# Notebook: a minibinder against the ArnR1-like winged helix-turn-helix domain-containing protein

The surface covered here is a mostly helical face of the ArnR1-like winged helix-turn-helix domain-containing protein, with a greasy strip bordered by charged side chains. Structures and effects on binding alike were computed from models, and none has been tested at the bench.

Target sequence: MPRRTSIDLYAETLQVLRAKGGAERITKLSYGVGVPVDRLKTLLQRLAKAGLIRVEEKEEGTLYILTPRGVEFLKAYWKMKSFLSTLEEQ

Starting 90-residue minibinder: MSKKEKAKKELVETVAFFIQIMAGLDDEEYKDFLEDLLVELISKLSLEEMEAVVDAFEEEFEEFIKENPKNAKKYKKALKEFKKEGKKLQ

This is the structural model for those sequences.
Amino acid sequence: MPRRTSIDLYAETLQVLRAKGGAERITKLSYGVGVPVDRLKTLLQRLAKAGLIRVEEKEEGTLYILTPRGVEFLKAYWKMKSFLSTLEEQ
Amino acid sequence: MSKKEKAKKELVETVAFFIQIMAGLDDEEYKDFLEDLLVELISKLSLEEMEAVVDAFEEEFEEFIKENPKNAKKYKKALKEFKKEGKKLQ
Repeated sequence: MPRRTSIDLYAETLQVLRAKGGAERITKLSYGVGVPVDRLKTLLQRLAKAGLIRVEEKEEGTLYILTPRGVEFLKAYWKMKSFLSTLEEQ
Repeated sequence: MSKKEKAKKELVETVAFFIQIMAGLDDEEYKDFLEDLLVELISKLSLEEMEAVVDAFEEEFEEFIKENPKNAKKYKKALKEFKKEGKKLQ
């Protein structure tokens, strides 16, 4: 089992965004998620394509913004983990 | 309804939600997402639970396929692999 799965990375990226107040720049996201900037750009493009974030070009740099759909993804992710944990119990 | 049966039912609904919410990804990204979802489920479920999830997932998936017909054969292949990988866990 190498690294976090793409689902885990999507959720962690969205969680870091949420913890940062819902918007952040790529260098701080890269630090918070623990993924190099180049890999994180690809992941952020996927999240934007799915509507889980949106991208704003600002004078001081690109801003990545958590959407309500991204919040729904996070809720579903933690629900899934909770249900799986329940199914593992005896 | 037992605690495990309720958790299984809720898991199926949550998985169906993930399938719908990530529909904006391109085919390769979507395939990767589905495979990672399968890995997460396979590591936690018995063969019997896996079969139940696959059956319920196929039912929810028919509606999704109507909305994304170009992905239909890819999704059916993923379901076959999901059942096959579930048997390996047992």

In the starting model, binder helix 1 lay along the target's Glu72 to Leu87 stretch, with Leu11 against Met80, Phe83 and Leu84. Binder helix 2 covered the target's Thr5 to Asp8 segment, where Asp36 hydrogen-bonded to Ser6. Between them, binder Asp26 and Glu29 faced target Arg46 and Lys49. Each trial below was compared with the reference, the best design so far.

## Trial 1: Gln20Arg, Leu38Ile, Ile42Ala, Glu51Lys

The swaps were glutamine 20 to arginine in helix 1, leucine 38 to isoleucine and isoleucine 42 to alanine in helix 2, and glutamate 51 to lysine in helix 3. The predicted effect was positive, and the set became the reference. The contacts don't explain it: residue 20 only grazed target Arg69 before and after, and the other three positions never steadily met the target.

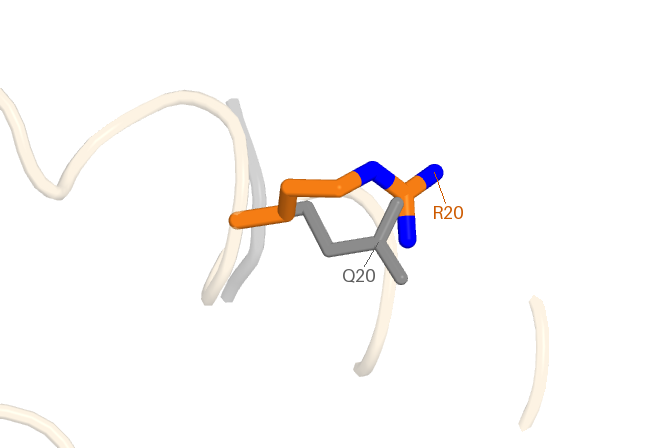
Glutamine 20 to arginine, old side chain gray and new one orange; target residues are blue in these close-ups, but none is near enough to be drawn here. Each close-up shows one of several predicted models, with close polar atoms joined by dashes; only those that persist from model to model count as bonds in the text.

## Trial 2: Phe17Lys, Phe18Leu

Phenylalanine 17 to lysine and phenylalanine 18 to leucine, neighbors in helix 1, were favored by the calculation and carried forward. Phe17 had rested on target Glu72 and Ala76; Lys17 left both and sat near the like-charged Lys79. Leu18 kept Phe73, Ala76 and Met80, losing only Tyr77. Leucine, though smaller, was probably greasy enough for this strip; why lysine was tolerated is unclear.

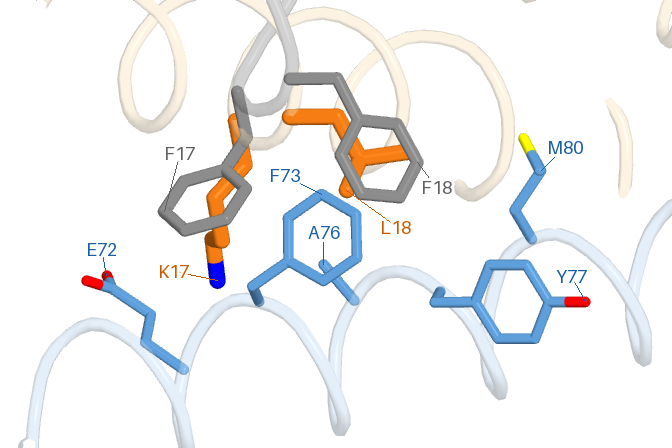
Phenylalanine 18 to leucine and phenylalanine 17 to lysine, with target Glu72, Phe73, Ala76, Tyr77 and Met80.

## Trial 3: Lys3Met, Lys44Glu

Lysine 3 to methionine, early in helix 1, and lysine 44 to glutamate, late in helix 2, were disfavored by the calculation; the reference stood. Met3 stayed against target Thr86. Glu44 still touched Leu84 and Glu88, and escaped Lys44's crowding with Lys81, but its negative charge now faced that of Glu88, a likely source of repulsion.

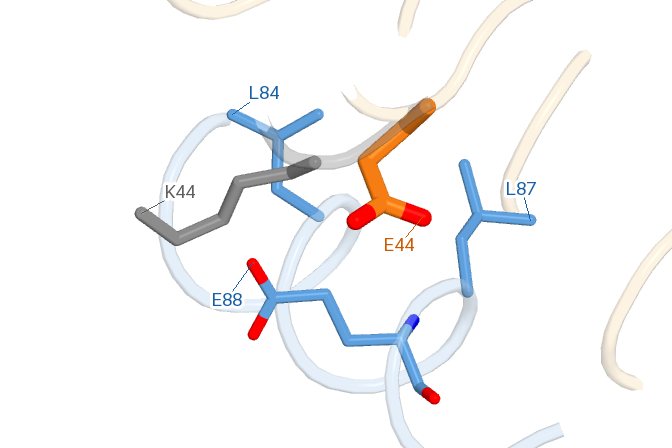
Lysine 44 to glutamate, with target Leu84, Leu87 and Glu88.

## Trial 4: Lys4Arg, Leu11Lys

Two helix 1 swaps, lysine 4 to arginine and leucine 11 to lysine, had a negative predicted effect and were dropped. Arg4 lost Lys4's contacts with target Leu87 and Gln90. Lys11 kept Phe83 and gained Leu87, but gave up Met80 and Leu84. A charged side chain probably suits that greasy patch poorly.

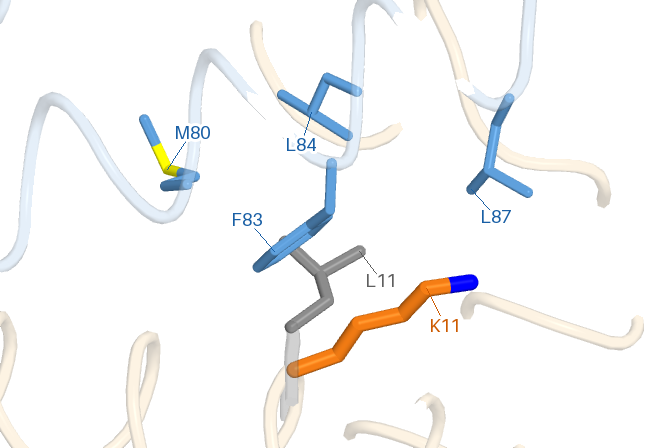
Leucine 11 to lysine, with target Met80, Phe83, Leu84 and Leu87.

## Trial 5: Ala7Gln, Phe33Leu

Next came alanine 7 to glutamine in helix 1 and phenylalanine 33 to leucine in helix 2. The calculation strongly disfavored the pair, and the reference stayed put. Ala7 had nestled against target Thr86 and Leu87, and Phe33 against Ile7. The variant's model was too uncertain to read new contacts, though the larger, polar glutamine may have fitted badly beside Leu87.

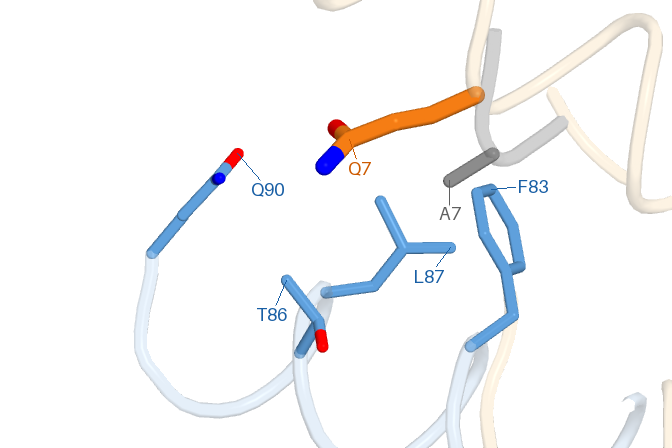
Alanine 7 to glutamine, with target Phe83, Thr86, Leu87 and Gln90.

## Trial 6: Lys44Ala, Glu49Asn

Lysine 44 to alanine in helix 2 and glutamate 49 to asparagine in helix 3 had a strongly positive predicted effect, and the pair became the reference. Ala44 kept target Leu84 and ended the crowding with Lys81, at the cost of Glu88. Asn49 hydrogen-bonded to Glu88 and the backbone of Leu87, which Glu49 had only grazed; losing a negative charge beside Glu88 probably helped. Elsewhere, Lys17 gained a salt bridge with Glu72.

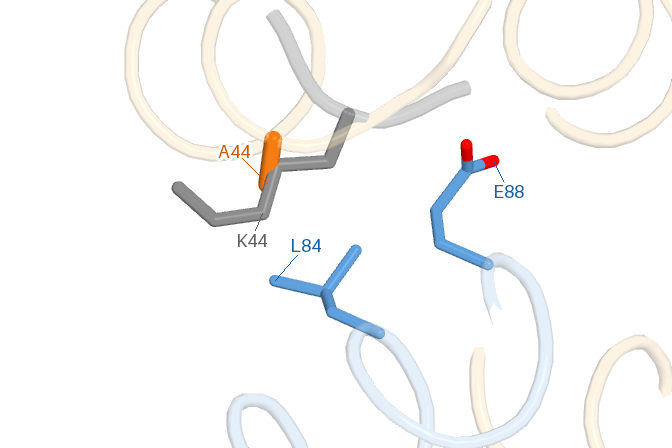
Lysine 44 to alanine, with target Leu84 and Glu88.

## Trial 7: Leu11Ala, Lys17Glu

Leucine 11 to alanine and lysine 17 to glutamate, both in helix 1, were disfavored by the calculation and not kept. Ala11 merely skimmed target Phe83, Leu84 and Leu87, and Met80 was lost. Glu17 moved to Ala76, giving up the salt bridge with Glu72. The likely reasons are too little greasy bulk at 11 and the wrong charge at 17.

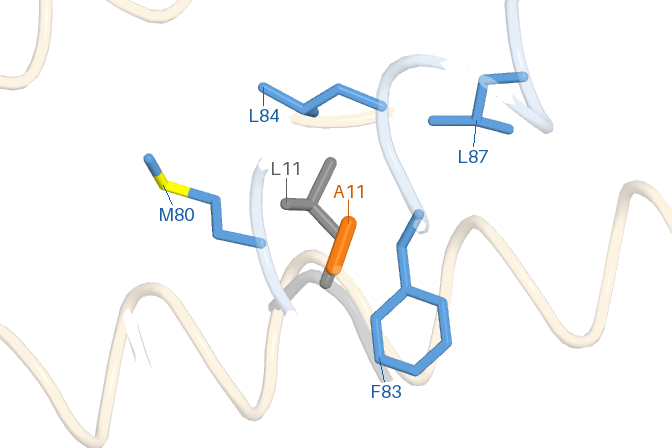
Leucine 11 to alanine, with target Met80, Phe83, Leu84 and Leu87.

## Trial 8: Ala7Ile, Phe33His

With alanine 7 to isoleucine in helix 1 and phenylalanine 33 to histidine in helix 2, the predicted effect was strongly negative; the reference held. Ile7 kept target Leu87 but exchanged Thr86 for Phe83. His33 left Ile7 for Ser6 and Tyr10. Nearby, Lys3 lost Thr86 and its salt bridge with Glu89, and Lys4 lost Leu87. The bulkier residue 7 may have disturbed this end of the helix.

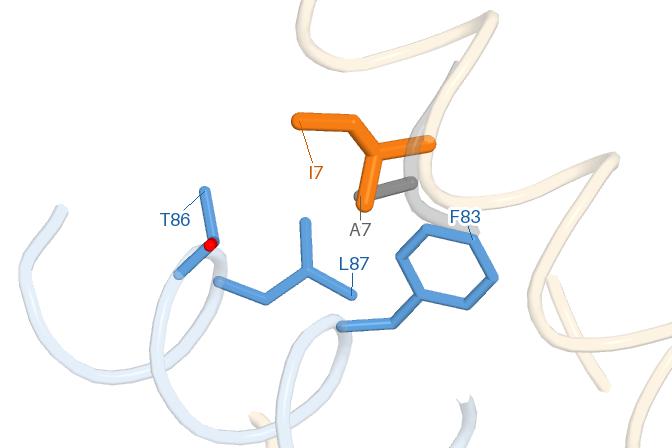
Alanine 7 to isoleucine, with target Phe83, Thr86 and Leu87.

## Trial 9: Arg20Asn, Met22Ile

Arginine 20 to asparagine and methionine 22 to isoleucine, in helix 1, were disfavored by the calculation, so neither was retained. In the reference, Arg20 formed a salt bridge with target Glu72, which uncharged Asn20 could not; the backbone hydrogen bond to Arg69 survived. Ile22 held on to Phe73 but lost Tyr10, Ala50 and Leu52, perhaps because it is shorter than methionine.

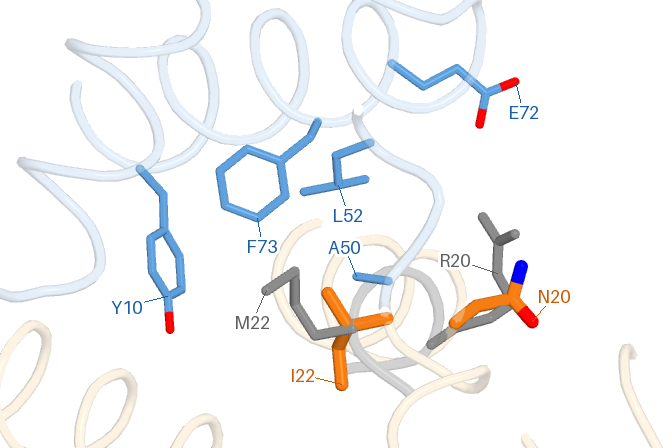
Methionine 22 to isoleucine and arginine 20 to asparagine, with target Tyr10, Ala50, Leu52, Glu72 and Phe73.

## Trial 10: Glu10Asp, Thr14Glu, Glu29Tyr, Ala44Tyr

Four swaps were combined: glutamate 10 to aspartate and threonine 14 to glutamate in helix 1, and glutamate 29 to tyrosine and alanine 44 to tyrosine in helix 2. The calculation strongly disfavored them, and the reference was unchanged. Asp10 kept target Phe83, Glu14 traded Ala76 for Phe83, and Tyr44 added a hydrogen bond to Lys81. Tyr29 kept Arg46 but, lacking a negative charge, lost the salt bridge with Lys49, which probably hurt.

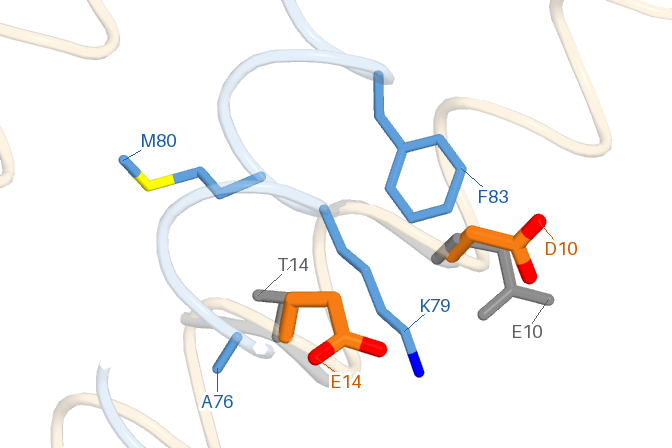
Threonine 14 to glutamate and glutamate 10 to aspartate, with target Ala76, Lys79, Met80 and Phe83.

## Trial 11: Thr14Leu, Leu37Trp

Threonine 14 to leucine in helix 1 and leucine 37 to tryptophan in helix 2 gave a strongly negative predicted effect, and the reference remained. Yet Leu14 touched the same target residues as before, Ala76, Lys79 and Met80, and Trp37 still met Ile7. The visible losses lay elsewhere, at Lys3 and Lys4, so the local contacts don't explain the result.

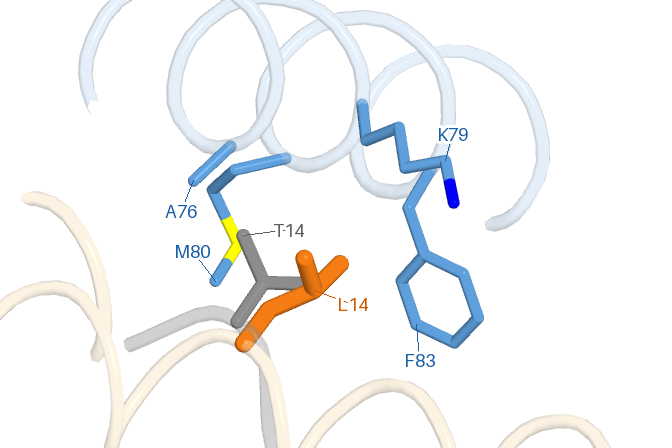
Threonine 14 to leucine, with target Ala76, Lys79, Met80 and Phe83.

## Trial 12: Leu34Val, Asp36Glu, Glu40Ile, Glu62Lys

Helix 2 took leucine 34 to valine, aspartate 36 to glutamate and glutamate 40 to isoleucine; helix 3 took glutamate 62 to lysine. The set was strongly disfavored by the calculation and discarded. Residues 34 and 62 had no steady target contact either way. Glu36 still bonded to the backbone of target Ser6 but lost Thr5. Ile40 rested on Ile7, and being uncharged could not keep Glu40's salt bridge with Lys81, a probable cost.

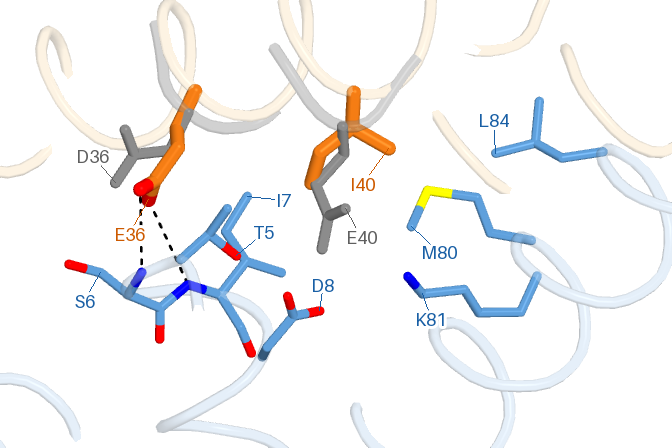
Glutamate 40 to isoleucine and aspartate 36 to glutamate, with target Thr5, Ser6, Ile7, Asp8, Met80, Lys81 and Leu84.

## Trial 13: Asp26Ser, Glu29Asp, Glu40Ile, Asn49Gln

This set joined aspartate 26 to serine in the loop after helix 1, glutamate 29 to aspartate and glutamate 40 to isoleucine in helix 2, and asparagine 49 to glutamine in helix 3. Its predicted effect was strongly negative, leaving the reference in place. Ser26 and Asp29 both lost salt bridges with target Lys49, though Asp29 paired with Arg46 instead. Ile40 again lost Lys81, and Gln49 lost Glu88. Fewer charge pairs are the likeliest common thread.

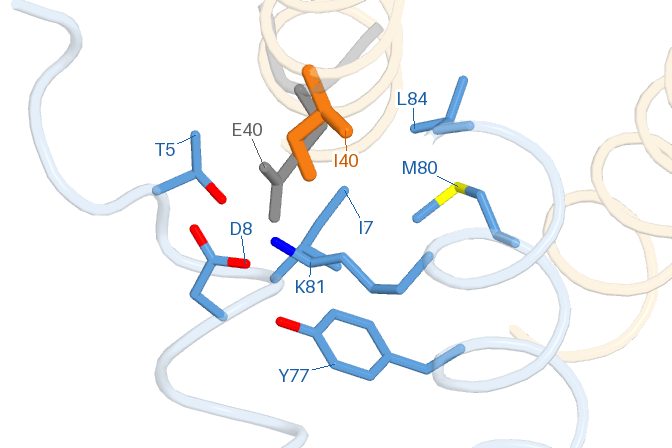
Glutamate 40 to isoleucine, with target Thr5, Ile7, Asp8, Tyr77, Met80, Lys81 and Leu84.

## Trial 14: Glu29Arg, Leu37Tyr

Glutamate 29 to arginine and leucine 37 to tyrosine, both in helix 2, were strongly disfavored by the calculation; the reference carried on. Glu29 had met target Arg46 and Lys49, and Leu37 had met Ile7. The new model was too unsure to show replacements, but arginine would bring positive charge to an already positive patch, a plausible cause.

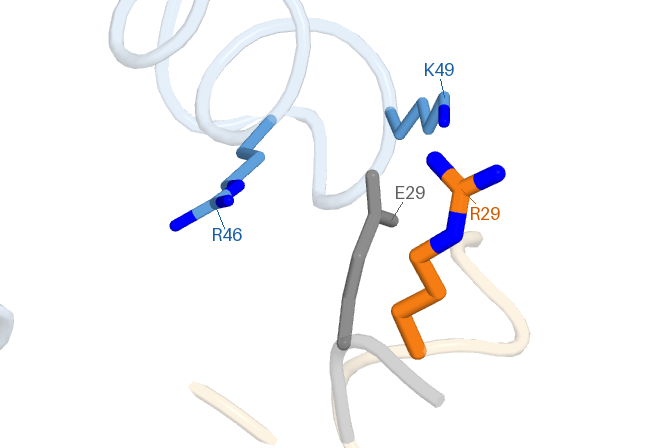
Glutamate 29 to arginine, laid onto the earlier design's pose, with target Arg46 and Lys49.

## Trial 15: Leu11Tyr, Ala44Lys

For leucine 11 to tyrosine in helix 1 and alanine 44 to lysine in helix 2, the predicted effect was strongly negative, and the reference was kept. Tyr11 retained target Met80, Phe83 and Leu84 and even added Leu87; Lys44 stayed on Leu84. But Lys3 lost Thr86 and Glu89, and Lys4 lost Leu87. Tyrosine's extra bulk may have pushed that end of the helix away.

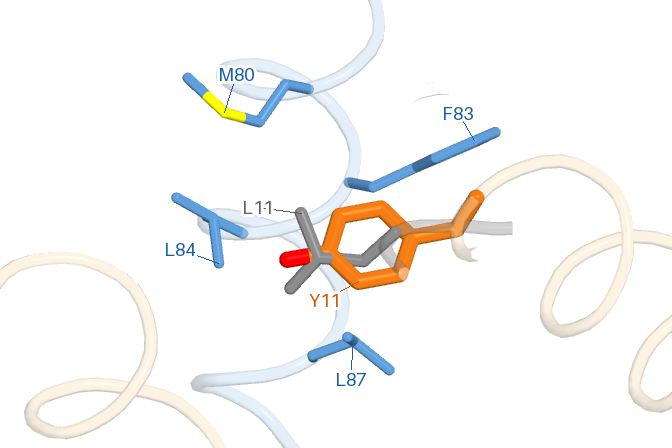
Leucine 11 to tyrosine, with target Met80, Phe83, Leu84 and Leu87.

## Trial 16: Lys17Glu, Ile21Leu, Glu29Leu, Leu41Ala

Lysine 17 to glutamate and isoleucine 21 to leucine in helix 1 joined glutamate 29 to leucine and leucine 41 to alanine in helix 2. The calculation strongly disfavored the group, and the reference stood. Leu21 kept its contacts. Glu17 faced like-charged target Glu72, Leu29 lost Lys49 while gaining Tyr10, and the small Ala41 only brushed Leu84. Lost charge pairing probably contributed.

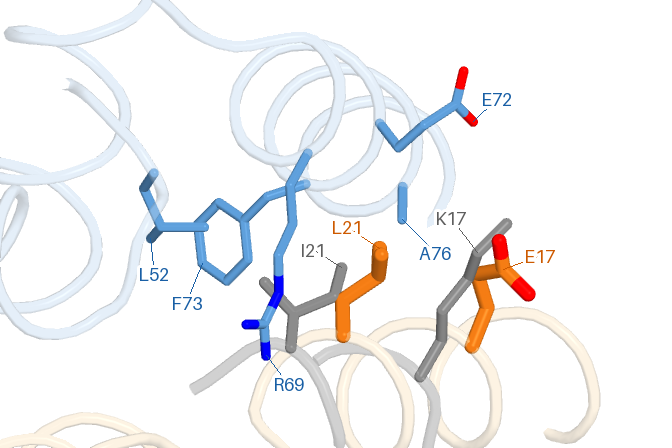
Isoleucine 21 to leucine and lysine 17 to glutamate, with target Leu52, Arg69, Glu72, Phe73 and Ala76.

## Trial 17: Leu11Asn, Gly24Arg, Glu29Gln, Leu41Val

The swaps were leucine 11 to asparagine in helix 1, glycine 24 to arginine in the following loop, and glutamate 29 to glutamine and leucine 41 to valine in helix 2. The predicted effect was strongly negative, and the reference did not change. The model gave no trustworthy new contacts. Polar Asn11 would probably suit target Met80, Phe83 and Leu84 less well than leucine.

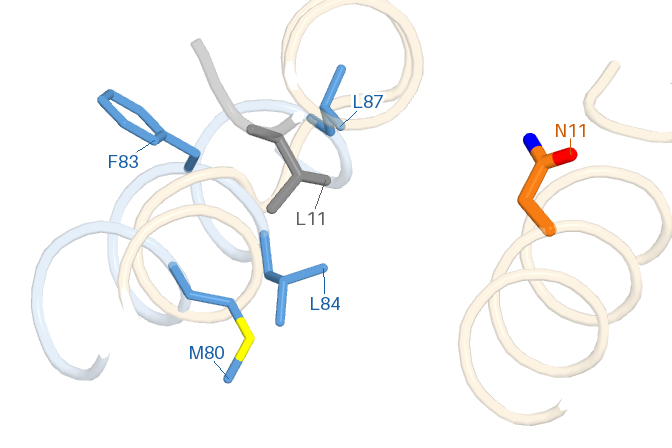
Leucine 11 to asparagine, laid onto the earlier design's pose, with target Met80, Phe83, Leu84 and Leu87.

## The final design

The best design was the one set in Trial 6, predicted to be far better than the start. It carries Lys17, Leu18, Arg20, Ile38, Ala42, Ala44, Asn49 and Lys51.

Final sequence: MSKKEKAKKELVETVAKLIRIMAGLDDEEYKDFLEDLIVELASALSLENMKAVVDAFEEEFEEFIKENPKNAKKYKKALKEFKKEGKKLQ

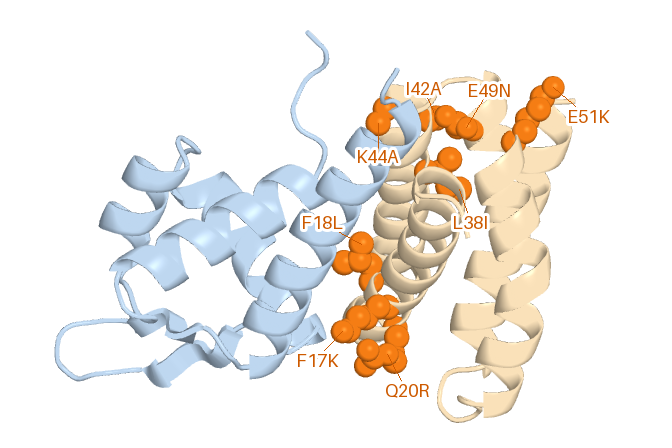
The whole final complex, target pale blue and binder pale orange, with side chains that differ from the start as orange spheres.

## What this target wants from a binder

Every trial combined swaps, so these lessons are leanings, not isolated effects. The predictions favor a greasy helix 1 face against target Phe73, Ala76, Met80, Phe83 and Leu84. Leucine at 11 outranked every set carrying lysine, alanine, tyrosine or asparagine there; leucine at 18 and methionine at 22 also belong to this face. Position 7 seems to want small alanine.

Around the rim, charge should be matched. Lysine 17 and arginine 20 suit target Glu72, and glutamate at 17 fared poorly in both its trials. Acidic residues at 26 and 29 suit Lys49 and Arg46; every replacement of Glu29 came in a strongly disfavored set, even aspartate. Glutamate 40 pairs with Lys81, and isoleucine there failed to win twice.

Over the target's Ser6 and Ile7, the predictions favor keeping Phe33, Asp36 and Leu37. Near Leu84 and Glu88, they favor small alanine at 44 and asparagine at 49. What to avoid, on this evidence, is charge in the greasy strip, like charges facing each other, and added bulk at 7.